Side-chain swaps in a minibinder against a PTS EIIB protein

The target is a PTS EIIB type-2 domain-containing protein from Bacillota, or one domain of it: MKKIQTVCGFGCGSSLLLRMKIQDVLKEQGLEADVFCGDVGTANATPCDAIFTSAELADRIKERASVPVIVINSFVDKKEITDKVLQYFQEEGM

The starting design is a 78-residue helical minibinder: SRRDEMVAEIRDLLRKYAERAVREGVELSRREIEHIVRDIVRQYRELMKLEGATDEEVERHTEKLSRELIELLREAAN

Here is the predicted structure of the unmutated complex.
């Protein structure tokens, strides 16, 4: 089961929002993953299969990431989030 | 319309978000609420511009949406 970390720069509330949106997309698409919130300071040291983050943090996260980093530009754009989740699972060979 | 559908999805998402925060004991401070709403409205504004909305339409709709979302989150967080 994939472990997906969400990282936002505005505190626990924003990370929870992105996690909830991703969880909704996974359910709708019939996919399974363990989605959990992370912190920008420890994100790259925390074991996971992918990091979903905001454009604001993308450069910082990608600087040291050892896993795919998916950038979400709009946490309320269901189409963007769905497309990027599906793309990630396709690239991982489902 | 696509805009009406997006606004409905935003409202539903934020209501569920506030309910989850209450259930998990995460307090949504005034500052955090305003920040989240500002980010959502900024992203909505960019979508309206991509769809060809005028500056006047953008200002009017985003101002109204911002007030409605702040009220929604404050009510749901209580």
């Amino acid at each position: 089961m994939k472990k997906i970390q969400t990282v936002c720069g505005f505190g626990c509330g924003s990370s929870l929002l992105l996690r909830m949106k991703i969880q909704d997309v996974l359910k709708e698409q019939g996919l399974e993953a363990d989605v959990f919130c992370g912190d920008v300071g420890t994100a790259n040291a925390t074991p996971c299969d992918a990091i979903f983050t905001s454009a604001e943090l993308a450069d910082r996260i990608k600087e040291r990431a050892s896993v795919p980093v998916i950038v979400i530009n709009s946490f309320v754009d269901k189409k963007e989030i769905t497309d990027k989740v599906l793309q990630y699972f396709q690239e991982e060979g489902m | 319309s696509r805009r009406d559908e997006m606004v409905a999805e935003i409202r539903d998402l934020l209501r569920k978000y506030a309910e989850r925060a209450v259930r998990e004991g995460v307090e949504l401070s005034r500052r955090e609420i305003e920040h989240i709403v500002r980010d959502i409205v900024r992203q909505y504004r960019e979508l309206m511009k991509l769809e060809g909305a005028t500056d006047e339409e953008v200002e009017r709709h985003t101002e109204k949406l911002s007030r409605e979302l702040i009220e929604l989150l404050r009510e749901a967080a209580n």

On the target, the site runs along a helix bearing C12, G13, S14, L16, L17, R19, M20, K21, Q23 and D24, flanked by loop residues F10, G11 and N73 to D77. Nothing here is measured in a lab: the structures and the effect of every swap are computed. Each mutant is made from, and compared with, the best design so far, called the incumbent. The first incumbent is the starting design, which cannot be placed reliably on the target, so its contacts are unknown.

What does I36V do, trimming one carbon from a hydrophobic side chain in the binder's second helix? The swap is computed to be about neutral, and the incumbent stays. The mutant's placement is also uncertain. Both side chains are nonpolar and beta-branched, which may be why so little changes.

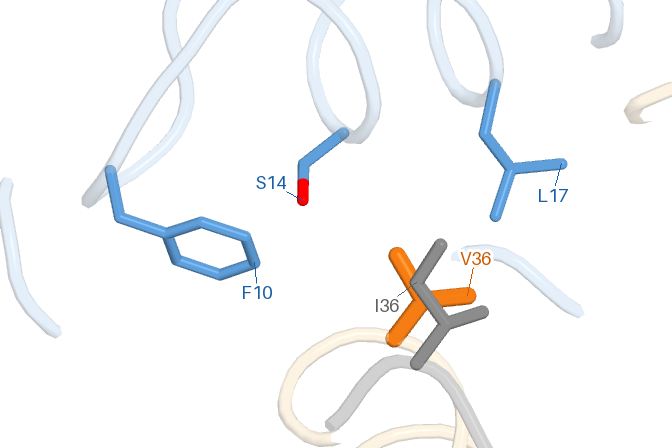
Binder swap I36V, with the old side chain in gray, the new one in orange, and target F10, S14 and L17 in blue. Here and below, any dashes link polar atoms that lie close in one sampled model; the text follows the consensus of the predictions, so the two can differ.

How does the second helix take I40K, which trades a hydrocarbon side chain for a charged one? This mutant is predicted to destabilize the complex and is dropped. No dependable contacts emerge, but if the position is buried, lysine's charge would be costly to remove from water.

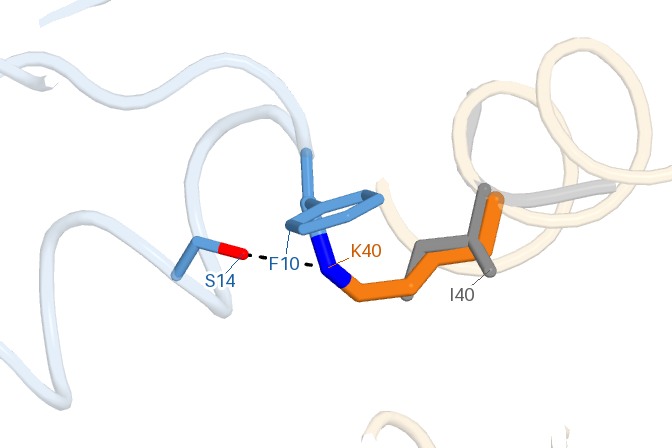
Binder swap I40K, with target F10 and S14.

What follows when A21K replaces a methyl group in the first helix with a long, positive side chain? The change is computed to be unfavorable. The binding geometry stays unresolved, so crowding within the binder's fold is only a guess at the cause.

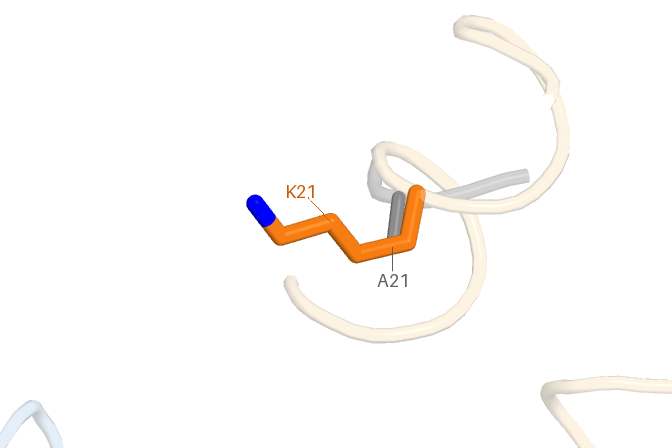
Binder swap A21K, with no target residue close enough to draw.

What comes of Y17V/E32I/H35N, which removes an aromatic ring from the first helix and both an acid and an imidazole from the second? Together the swaps are predicted to destabilize the complex. There is no trustworthy interface to inspect, and the loss cannot be assigned to any one of them.

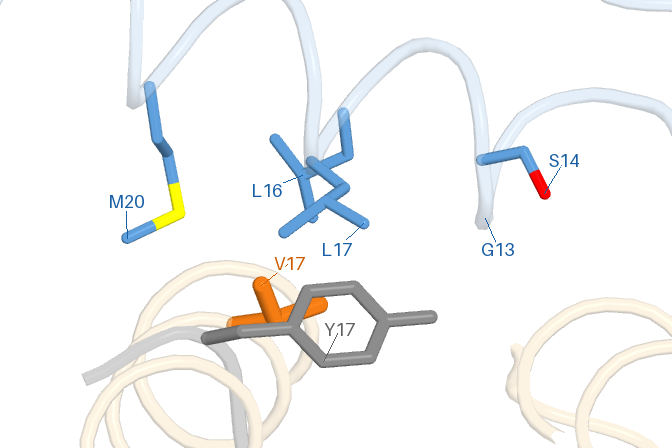
Binder swap Y17V, with target G13, S14, L16, L17 and M20.

How about L13G/A21V/E32H, with two swaps in the first helix and histidine for the acid in the second? This combination is computed to be unfavorable, and it finds no settled position on the target. Glycine tends to loosen helices and may contribute, though its effect is not isolated.

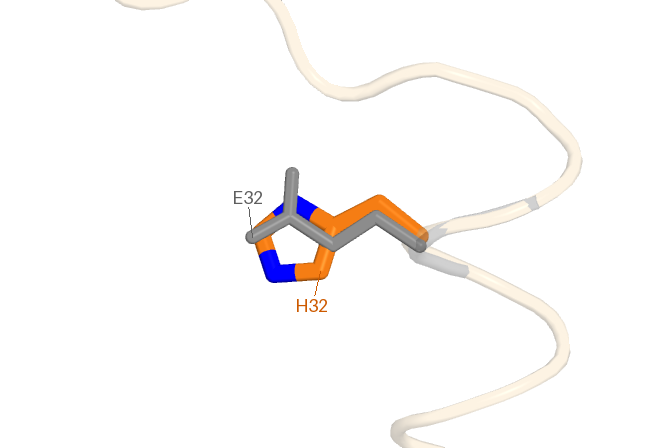
Binder swap E32H, with no target residue in drawing range.

What happens when L13V/Y17N/I36N shortens a leucine and puts an asparagine in each of the first two helices? The mutant is predicted to destabilize the complex. Its contacts are unknown, but all three swaps reduce nonpolar surface, which plausibly leaves less to bury.

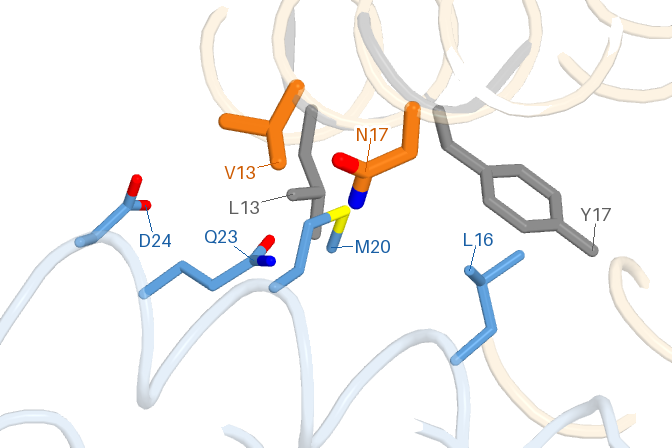
Binder swaps Y17N and L13V, with target L16, M20, Q23 and D24.

What does Y17S do alone, keeping a hydroxyl at this first-helix position while deleting the ring? It is computed to be unfavorable, again without a reliable placement. Every mutant that replaces the binder's Y17 has lost ground, and this single swap suggests that the ring's bulk matters.

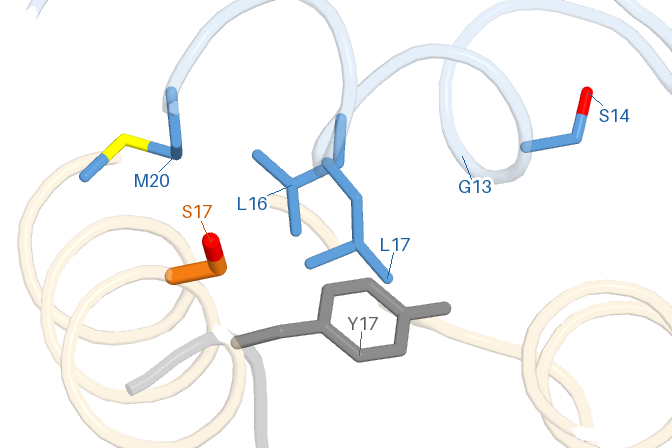
Binder swap Y17S, with target G13, S14, L16, L17 and M20.

How does R20Y fare, exchanging a flexible, positive side chain in the first helix for a neutral aromatic one? Tyrosine is predicted to destabilize the complex, so the starting design remains the incumbent. Neither structure is certain enough for contacts to explain why.

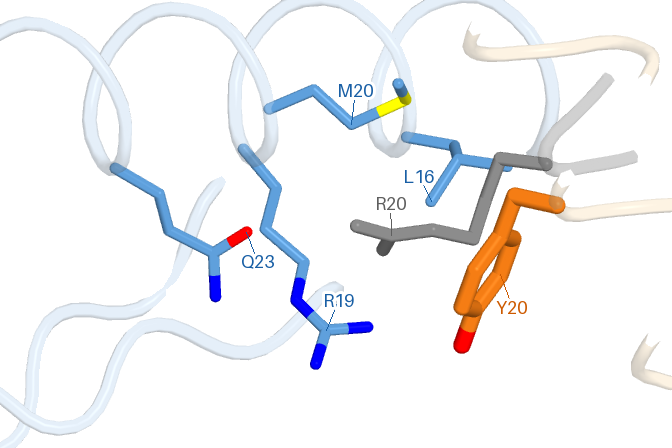
Binder swap R20Y, with target L16, R19, M20 and Q23.

What is the effect of R23K, which exchanges one positive residue for another late in the first helix? The swap is computed to be favorable, and this mutant becomes the incumbent. The binder now takes a defined position, yet its K23 makes no lasting contact with the target. The benefit is presumably indirect.

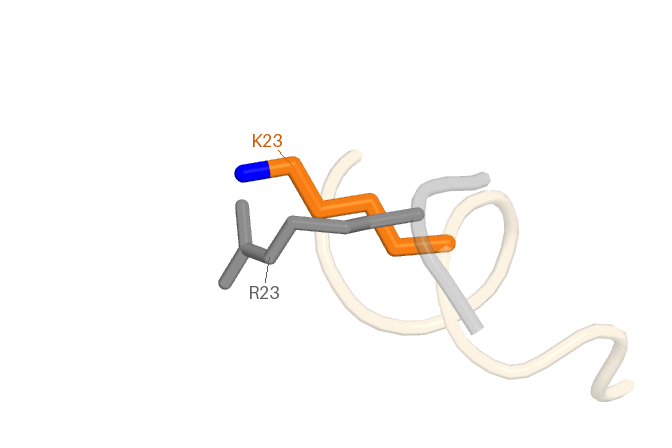
Binder swap R23K, with no target residue near enough to show.

What does R20Y do with K23 in place? Here the binder's R20 rests against target L16 and M20, with its charge near the likewise positive target R19. The swap is again computed to be unfavorable, and the defined placement is lost. Removing an apparent repulsion is not enough, perhaps because a rigid ring fits poorly in this version of the interface.

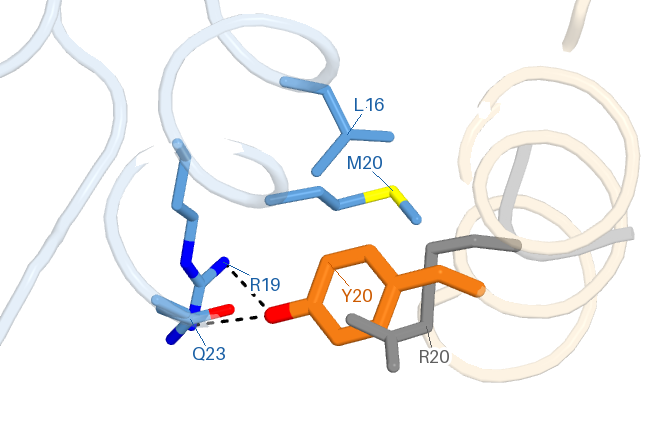
Binder swap R20Y, shown beside target L16, R19, M20 and Q23.

How does L13Y/K16N/E32D compare? In the incumbent's first helix, L13 lies against target L17, K21 and V76, and K16 grazes target M20. In its second, E32 contacts target F10 and G11 and hydrogen bonds to the backbone of target C12, G13 and S14. The trio is predicted to leave stability about unchanged and is not carried forward.

The new Y13 leans on target K21 and hydrogen bonds to target D24, while N16 still brushes target M20. Binder D32 touches target G11 and G13, bonding to the backbone of G13 and S14 and to the S14 side chain. Elsewhere, binder R20 gains a hydrogen bond to target Q23, and binder V26 meets target L16. Gains and losses may roughly cancel.

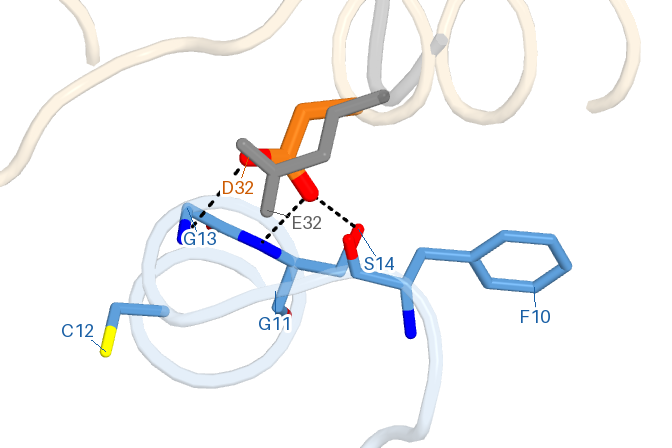
Binder swap E32D, with target F10, G11, C12, G13 and S14.

What if R20I puts a compact hydrophobic residue where arginine covers target L16 and M20? The result is computed to be essentially neutral, and the incumbent holds. Isoleucine keeps both contacts without a charge beside target R19. However, binder E32 parts from target G11, binder I36 from target L17, and binder D39 loses its hydrogen bond to target S74, which may offset any relief.

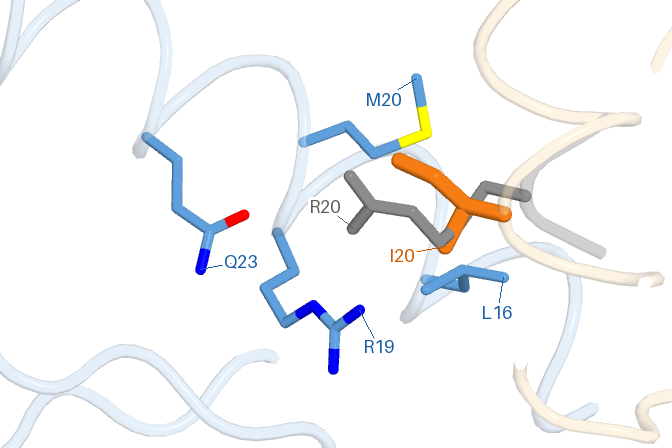
Binder swap R20I, with target L16, R19, M20 and Q23.

What does E32Q do, keeping the shape but removing the charge of the side chain that bonds to the backbone of target C12 to S14? It is predicted to destabilize the complex, and the binder's position becomes uncertain. Those target residues begin a helix, where free backbone NH groups welcome a negative charge. That would explain why aspartate is tolerated in the earlier triple mutant while glutamine falls short.

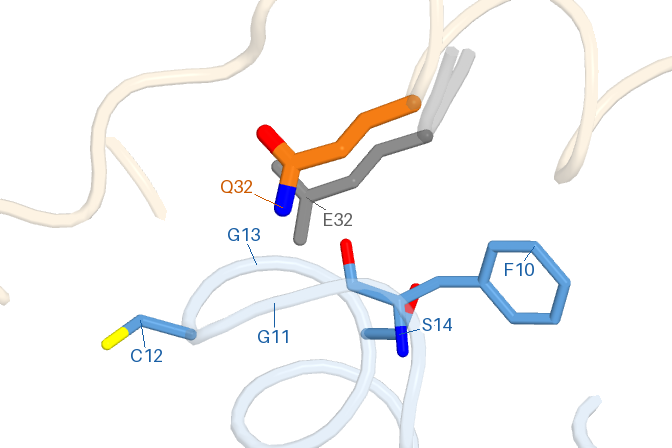
Binder swap E32Q, with target F10 through S14.

And E32Y, which offers the same stretch of target backbone a hydroxyl on an aromatic ring? This mutant is computed to be unfavorable and has no dependable placement. A bulky, neutral phenol is probably a poor substitute for a carboxylate at the tip of the target helix.

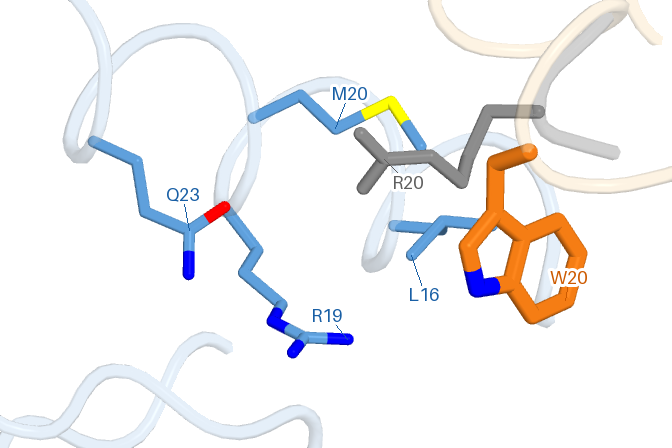
Binder swap E32Y, with target G9 through S14.

How does R20W behave, bringing the largest ring system to the position that lies over target L16 and M20? Tryptophan is predicted to destabilize the complex, leaving no reliable contacts to read. In this incumbent, the position seems to accommodate arginine or isoleucine more easily than an aromatic ring.

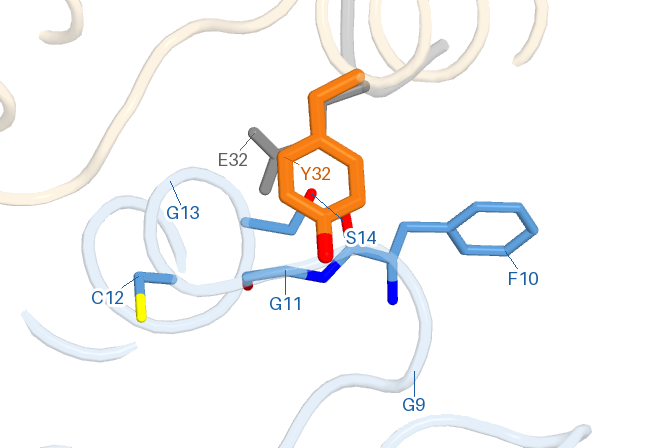
Binder swap R20W, with target L16, R19, M20 and Q23.

What results from R20Y/I36V/D39L? Beforehand, binder R20 covers target L16 and M20. On the second helix, I36 touches target L17, and D39 sits against target S74, hydrogen bonding to it and to the backbone of target F75. The combination is predicted to stabilize the complex, and all three swaps join R23K in the incumbent.

Binder Y20 keeps the nonpolar contacts and hydrogen bonds to target R19 and Q23. V36 now meets target S14, and L39 skims target C8, E56 and F75. Binder K16 and V26 settle against target M20 and L16 respectively, and binder H35 bonds to the backbone of target C8. Meanwhile binder Y17 leaves target M20, and binder E32 no longer lies against target F10 and G11. Since R20Y alone is computed to be unfavorable and I36V was neutral in the starting design, the swaps may cooperate to reseat the binder. D39L is never tested alone, so the credit cannot be divided.

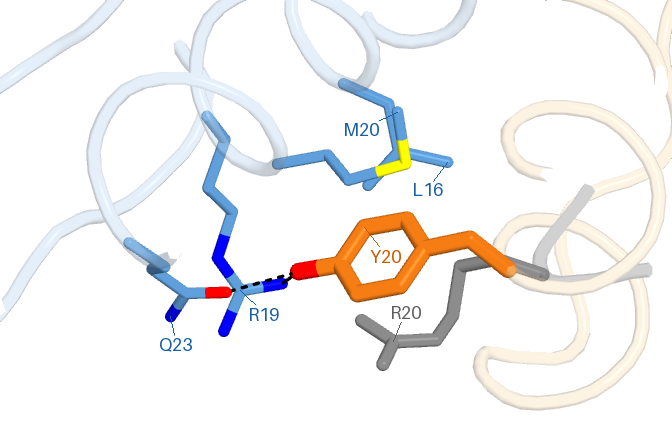
Binder swap R20Y from the triple mutant, with target L16, R19, M20 and Q23.

What does A53I do, enlarging a binder loop residue that has no persistent contact with the target? It is computed to be strongly favorable and is carried forward. I53 does not engage the target either. Elsewhere, binder K16 forms a salt bridge with target D24, Y17 regains target M20, and V36 reaches target G13. Binder L13 loses target L17 and K21, and E32 loses its bond to the backbone of target G13. Isoleucine may adjust how the binder's helices sit together, but these contacts do not clearly account for so large a gain.

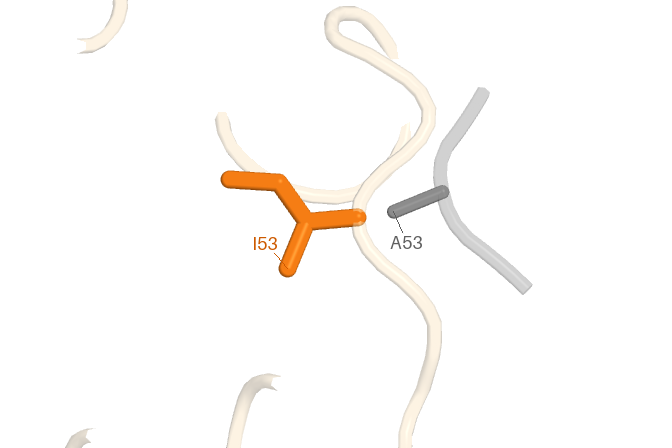
Binder swap A53I, with no target residue close enough to draw.

What about R45K, which keeps the charge at a second-helix position with no consistent target partner? It is predicted to stabilize the complex greatly, and the mutant becomes the incumbent. K45 also has no steady partner on the target, but binder L13 returns to target L17 and K21, and binder Q43 gains a hydrogen bond to the backbone of target N73. A subtle shift in the binder's seating is a possible cause.

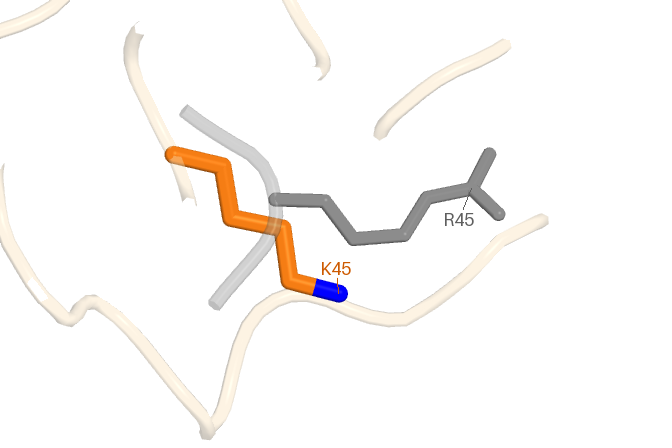
Binder swap R45K, with no target residue in drawing range.

The best design overall carries R20Y/R23K/I36V/D39L/R45K/A53I, has a confidently modelled interface, and is computed to be far more favorable than the start: SRRDEMVAEIRDLLRKYAEYAVKEGVELSRREIEHVVRLIVRQYKELMKLEGITDEEVERHTEKLSRELIELLREAAN

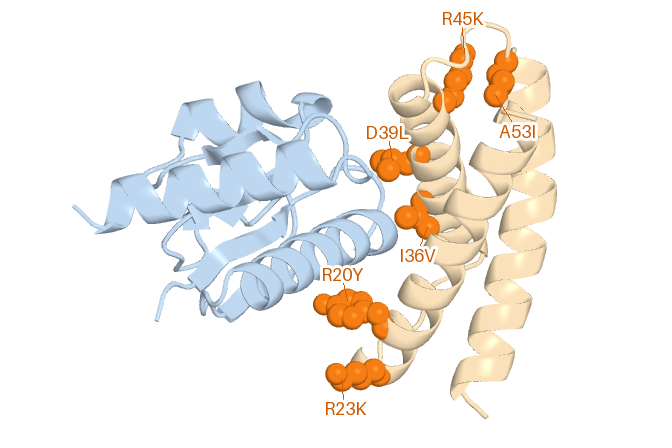
The whole final complex, with the target in pale blue, the binder in pale orange, and side chains that differ from the start as orange spheres.

The predictions favor a binder that covers the target's L16, L17 and M20 with nonpolar surface and answers the charges beside them. The binder's first helix supplies L13, Y17 and Y20 for the cover, with salt bridges from K16 to target D24 and from E24 to target R19. Binder loop residues V26 and L28 extend the contact to target L16 and C12. On the second helix, the predictions favor an acid at position 32, facing the start of the target helix. In the final model, binder H35 meets target F10, and the aliphatic V36 and I40 meet target L17. Binder L39, I40, Y44 and L47 cover the target loop around F75 and V76, while Q43 hydrogen bonds to its backbone.

The predictions disfavor a neutral residue at binder position 32, a small one at 17, and lysine at 21 or 40. An aromatic ring at 20 depends on context, appearing in a favorable mutant only as tyrosine alongside V36 and L39. Away from the interface they favor binder K23, K45 and I53, which probably help by shaping how the helices meet the target.